Mutations in a nanobody against a Pseudorhizobium DUF86 protein

Target, a DUF86 domain-containing protein from Pseudorhizobium (possibly one domain of it): MNDRLQLYLEQMEKAAREACEFTHGRDYEAFINDTRTQKAVGMTLIILGEGVTRLERDYPAVVRDHPEIEWQQIIGMRDRAARGYLTLDMNIIWETVQSSIPDLLDRLQTLRHWRRQGE

Starting nanobody (VHH): EVQLVESGGGLVQAGDSLRLSCTASGRSISTRAVAWFRQAPGKEREFVSVINWSHGSTDYADSVRGRFSISADSAKNTVYLQMNSLKPEDTAVYYCAVPGLFRTGPYDSEERYGHWGQGTQVTVSS

A model of the two together, with the target as the first chain:
Amino acid sequence: MNDRLQLYLEQMEKAAREACEFTHGRDYEAFINDTRTQKAVGMTLIILGEGVTRLERDYPAVVRDHPEIEWQQIIGMRDRAARGYLTLDMNIIWETVQSSIPDLLDRLQTLRHWRRQGE
Amino acid sequence: EVQLVESGGGLVQAGDSLRLSCTASGRSISTRAVAWFRQAPGKEREFVSVINWSHGSTDYADSVRGRFSISADSAKNTVYLQMNSLKPEDTAVYYCAVPGLFRTGPYDSEERYGHWGQGTQVTVSS
Repeated sequence: MNDRLQLYLEQMEKAAREACEFTHGRDYEAFINDTRTQKAVGMTLIILGEGVTRLERDYPAVVRDHPEIEWQQIIGMRDRAARGYLTLDMNIIWETVQSSIPDLLDRLQTLRHWRRQGE
Repeated sequence: EVQLVESGGGLVQAGDSLRLSCTASGRSISTRAVAWFRQAPGKEREFVSVINWSHGSTDYADSVRGRFSISADSAKNTVYLQMNSLKPEDTAVYYCAVPGLFRTGPYDSEERYGHWGQGTQVTVSS
């Protein structure tokens, strides 16, 4: 059970790190004019949101115990990316990668540390 | 976490100018949108202006467009709202705010924002 929880968290971290990697070295103008990178980042956000949905299903106590992570907002962003892509502002995606993803990576690392210690 | 402090409010006459400042402490806000909202007595809080700090794009509520100008100074971790040609209708408490994480709502909606300053009073007498 703890090993499965760690795997779920690692998969979420991997998706979040890929969003950063795909935009690394690009400024805003490069990103807004690069449809391929935009779609790649969009897919990482969908994968991340699916990870949150799976975590909430299988480990609801972890989700309840860590309200510092915006779980429902991550799911909401996945829904918009998957179903309403044409209405999703790429400025919002850019901000998400530049601000929200790094914050999430820090919090996931802390969460994995706490859960490992409390085995 | 980010803490936001507004300053620069005061009492002025119609037609005057004021400049508001929003200074962040803790984390840098240079990768985030920063918005100004205002709340007049007895009214709902309303959008005034936003700057997307990382690339400098700006937007304004129609009621202030052409009179107000938003700008940023990354060295001071500060966003400014220059308010020209002030009217009594501009009387309000002005708040700065930054988006909450992973929020996708419109930038002119309060729900997009997760961190707010305490506000600074602007009073414009006729």

The site is mostly helical. It combines nonpolar target residues such as I74, M77 and I92 with polar and charged ones such as R80, N91, E95 and D103. The starting nanobody meets it mainly through CDR3. Numbering is sequential along each chain, with no antibody scheme, and residues are the nanobody's unless marked as the target's.

None of these binders has been made or assayed, so all structures and effects on binding are predictions. Each step mutates the parent sequence, meaning the best design so far, and is compared with it.

The first step is G105I in CDR3, where glycine only grazes target I92. The variant outperforms the starting design in silico and becomes the parent sequence. Isoleucine packs against target R80, replacing T104 in that role, and H55 gains a hydrogen bond to target N91. The nonpolar stem of an arginine probably makes a useful surface for a branched hydrocarbon.

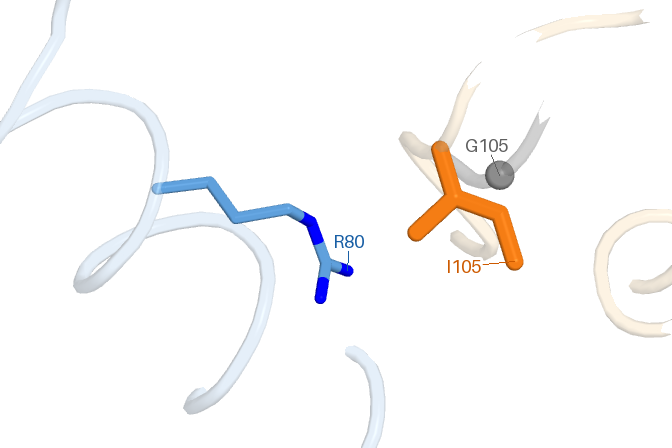
G105I beside target R80, with the old side chain gray, the new one orange and target residues blue. In every panel, a dashed line is a polar contact in that particular model; the description keeps to bonds found in a majority of the models.

N52Y replaces a CDR2 asparagine that rests against target N91. It outperforms the parent sequence in silico and is kept. Tyrosine lies against the same residue, so any gain may come from covering it with a broader side chain that still has a polar tip.

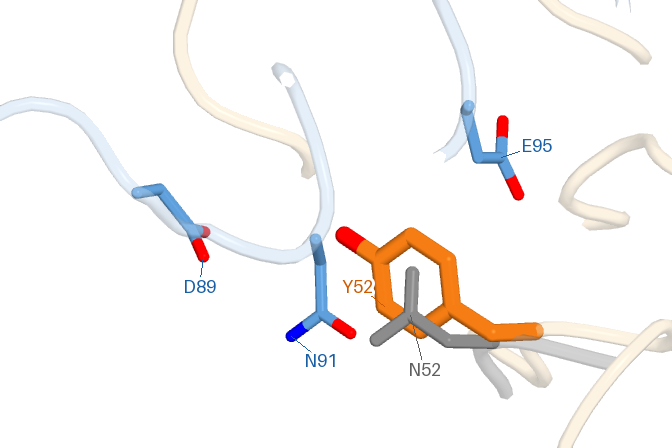
N52Y with target D89, N91 and E95.

R112Q changes a CDR3 arginine that forms a salt bridge with target E95. In silico this variant underperforms, and R112 stays. Glutamine finds no lasting partner. R32 picks up packing with target S99, and Y107 with target N91 and I92, but these apparently do not make up for the charge pair.

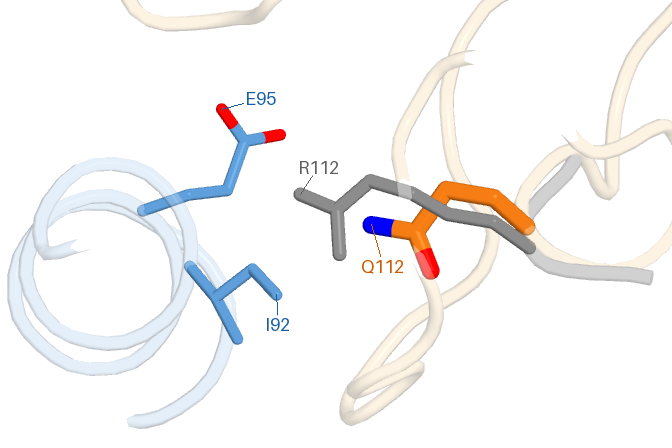
R112Q with target I92 and E95.

Next comes L101S, at a CDR3 leucine lying against target S100 and D103. It underperforms in silico by a wide margin. Residue 101 now makes a backbone hydrogen bond to target E70, and R103 and E1 gain salt bridges, while T104 and I105 lose contacts with target R80. The likely cost is the leucine's packing, along with a disturbed fit further along the loop.

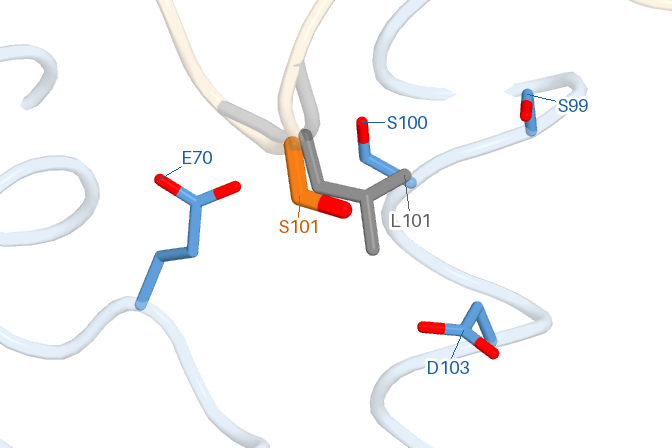
L101S with target E70, S99, S100 and D103.

W53Q and P99S come together. W53 in CDR2 has no consistent target contact, and P99 in CDR3 just brushes target E95. The pair outperforms the parent sequence in silico, and both mutations are carried forward. Q53 also stays clear of the target, but the new serine hydrogen-bonds to target E95, a natural match of hydroxyl and carboxylate. T31 replaces R32 in bonding to target S99, S54 meets target Q98, and Y107 bonds to the backbone of target N91. The credit cannot be divided between the two mutations.

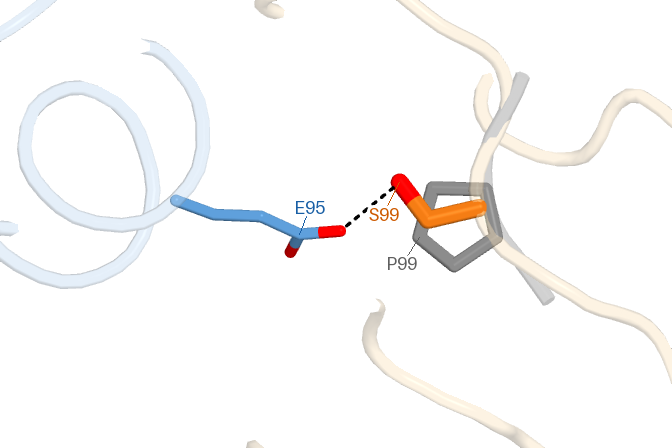
P99S with target E95.

F102E alters a CDR3 phenylalanine nestled among target Q73, I74, M77, T96, S100, I101 and L104, with a backbone hydrogen bond to target S100. The variant underperforms heavily in silico. No reliable pose emerges, plausibly because a carboxylate is costly to bury in this largely nonpolar pocket and cannot fill it as the ring does.

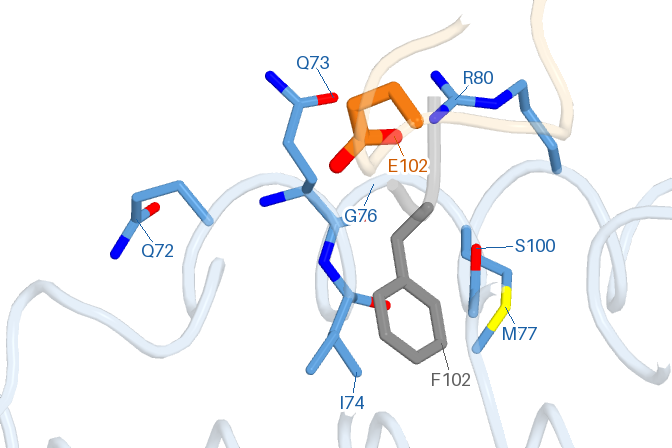
F102E, with the variant laid onto the parent's pose, among target Q72, Q73, I74, G76, M77, R80 and S100.

At the neighboring position, R103Q replaces an arginine that leans on target Q73. This step underperforms in silico. Glutamine only skims target Q73, M77 and I92. Some contacts appear elsewhere, but T104 loses its backbone bond to target R80 and I105 its packing there. The longer arginine may help keep the loop seated.

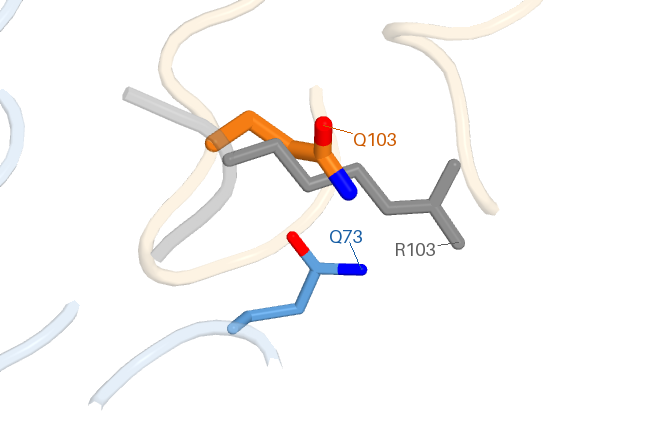
R103Q with target Q73.

F102V puts a small hydrophobic residue in place of the ring that occupies the pocket around target I74 and M77. In silico it underperforms severely, again with no dependable pose. Being nonpolar is apparently not enough, as valine is probably too short to span the pocket.

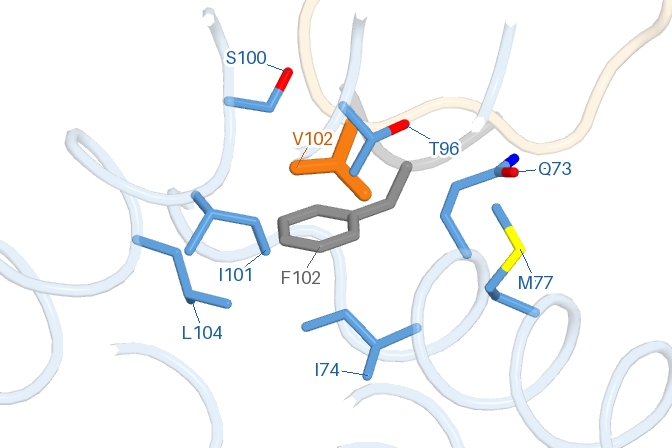
F102V with target Q73, I74, M77, T96, S100, I101 and L104.

P106Y exchanges a CDR3 proline that has only a glancing contact with target I92. The result greatly underperforms the parent sequence in silico. Tyrosine makes little contact with target D89 and I92, while T104 loses a hydrogen bond to target R80 and its packing with target L86. Proline may matter chiefly by holding the loop in shape.

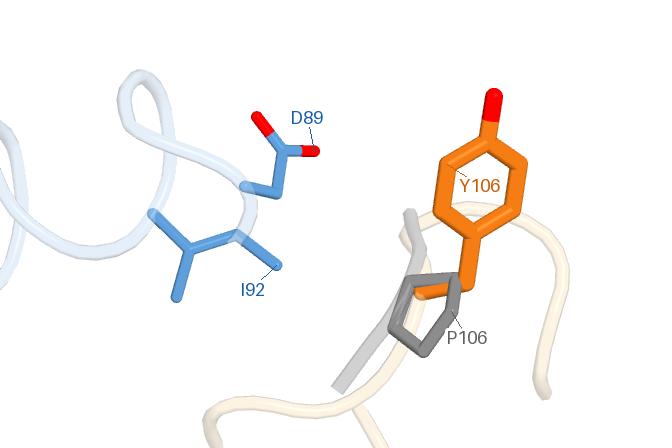
P106Y with target D89 and I92.

In CDR2, H55M replaces a histidine that sits against target Y28 and hydrogen-bonds to target N91. It underperforms sharply in silico. Methionine touches both residues but loses the hydrogen bond. The pose shifts, parting T31 from target S99 and S54 from target Q98, which suggests that the polar ring helps position the nanobody.

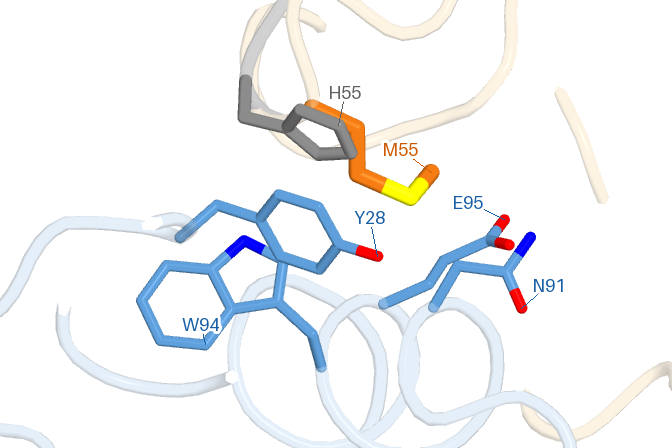
H55M with target Y28, N91, W94 and E95.

R27D reverses the charge of a CDR1 residue that forms a salt bridge with target D103 but also lies near the positive target R107. The variant performs about as well as the parent sequence in silico, and R27 is retained. Aspartate makes no persistent contact, so losing an attraction and a repulsion together may roughly cancel.

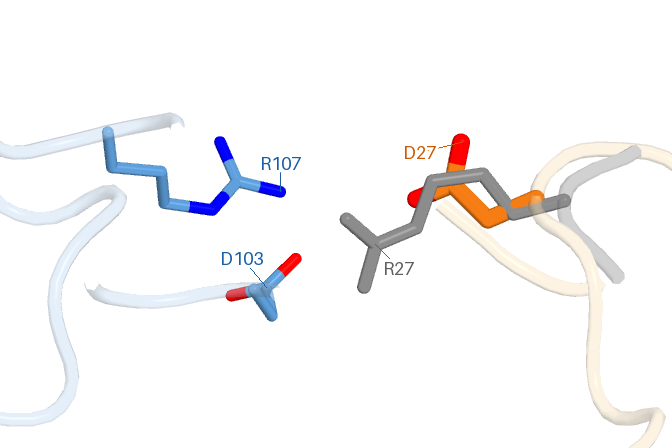
R27D with target D103 and R107.

Y52T shortens the side chain covering target N91. In silico, this mutation underperforms by a large margin. Threonine scarcely reaches that residue. H55 gains packing there, but T31 loses a bond to target S99 and T104 its contact with target L86. A hydroxyl on a short side chain seems no substitute for the ring's reach.

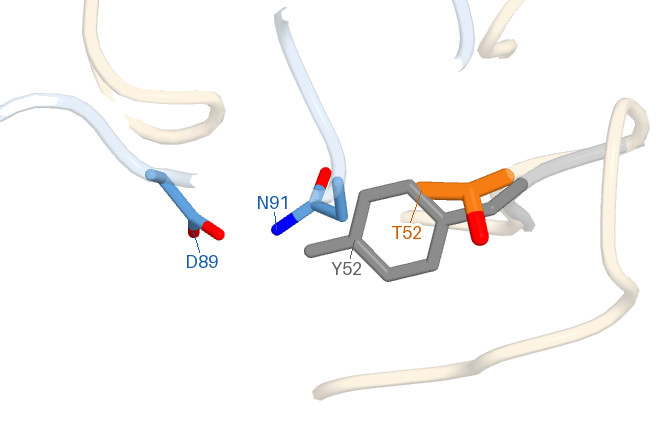
Y52T with target D89 and N91.

T31N and T104E are made together. T31 in CDR1 hydrogen-bonds to target S99, while T104 in CDR3 packs against target M77, L86 and I92 and bonds twice to target R80. The double mutant underperforms in silico. N31 turns to target Q98, and E104 touches target R80 and I92 without forming a salt bridge. I105 also leaves target R80. Both threonines lose their original hydrogen bonds, so either mutation could be responsible.

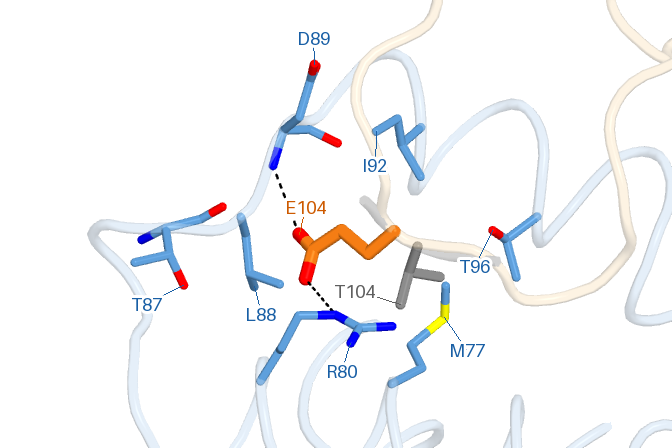
T104E with target M77, R80, T87, L88, D89, I92 and T96.

S54R and S99R replace two serines, one in CDR2 against target Q98 and one in CDR3 bonded to target E95. Together they strongly underperform in silico. R54 adds a hydrogen bond to the backbone of target Q98, and R99 pairs with target E95 and bonds to target T96. However, F102 loses its backbone bond to target S100, and Y107 loses its hold on target N91. One or both arginines may crowd out the existing fit.

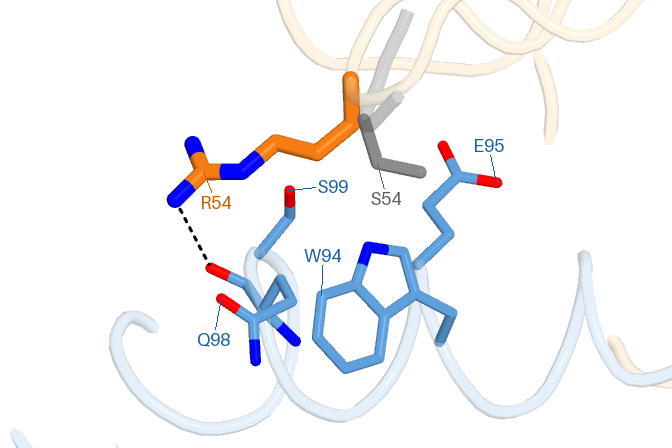
S54R with target W94, E95, Q98 and S99.

Y52F removes just the hydroxyl from the ring lying on target N91. It underperforms the parent sequence in silico. Phenylalanine keeps that packing, but Y107 loses its contacts with target N91 and I92. The hydroxyl may support the local arrangement, though the contacts do not show how.

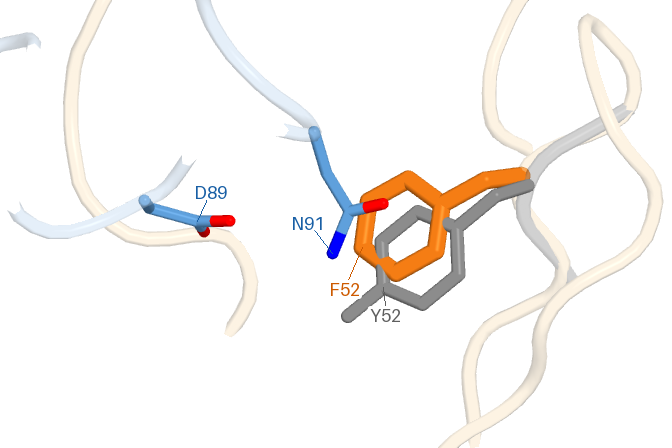
Y52F with target D89 and N91.

A33K is combined with F102Y. A33 in CDR1 makes a backbone hydrogen bond to target E95, and F102 fills the pocket around target I74 and M77. The combination underperforms drastically in silico. The nanobody adopts a different pose, with K33 forming a salt bridge to target D106 and Y102 making no stable contact. The lysine's bulk, a hydroxyl in the pocket, or both could explain the move.

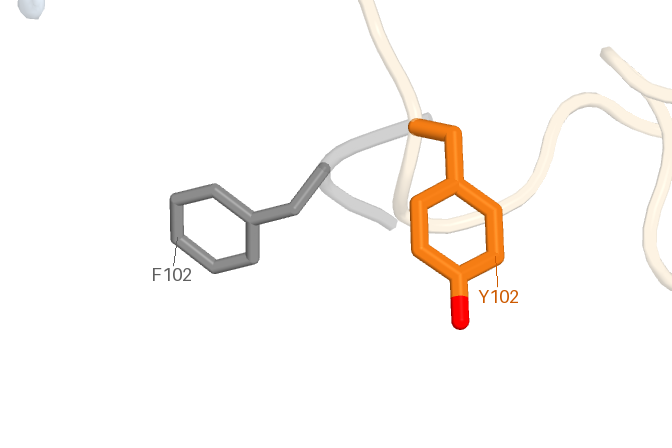
F102Y, with the parent laid onto the variant's pose and no target residue near enough to be drawn.

The best design overall carries N52Y, W53Q, P99S and G105I. It far outperforms the starting nanobody in silico, and its interface is predicted with confidence.

Final nanobody: EVQLVESGGGLVQAGDSLRLSCTASGRSISTRAVAWFRQAPGKEREFVSVIYQSHGSTDYADSVRGRFSISADSAKNTVYLQMNSLKPEDTAVYYCAVSGLFRTIPYDSEERYGHWGQGTQVTVSS

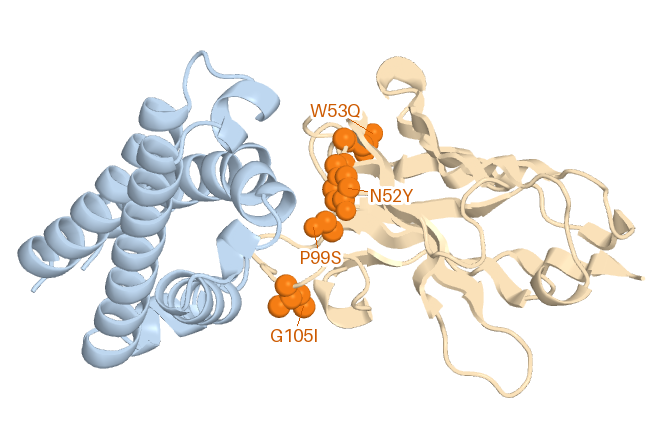
The final complex, with the target pale blue, the nanobody pale orange and the side chains that differ from the start as orange spheres.

The predictions favor a binder built around CDR3, with phenylalanine at 102 filling the pocket lined by target I74, M77, I101 and L104. Around it, they prefer leucine at 101, a long arginine at 103, proline at 106 and isoleucine at 105 against target R80. Threonine at 104 combines packing with hydrogen bonds, although it is only changed as part of a pair.

On the polar side, the predictions favor tyrosine at 52 and histidine at 55 for target N91, and a positive residue at 112 for target E95. Serine at 99 also suits target E95, with the caveat that it arrives alongside W53Q. Position 27 appears tolerant of either charge. The changes to avoid are small or charged residues at 102, shorter side chains at 52 and 101, and replacements that sacrifice the loop's shape or existing hydrogen bonds. New salt bridges do not rescue the variants that disturb this modelled fit.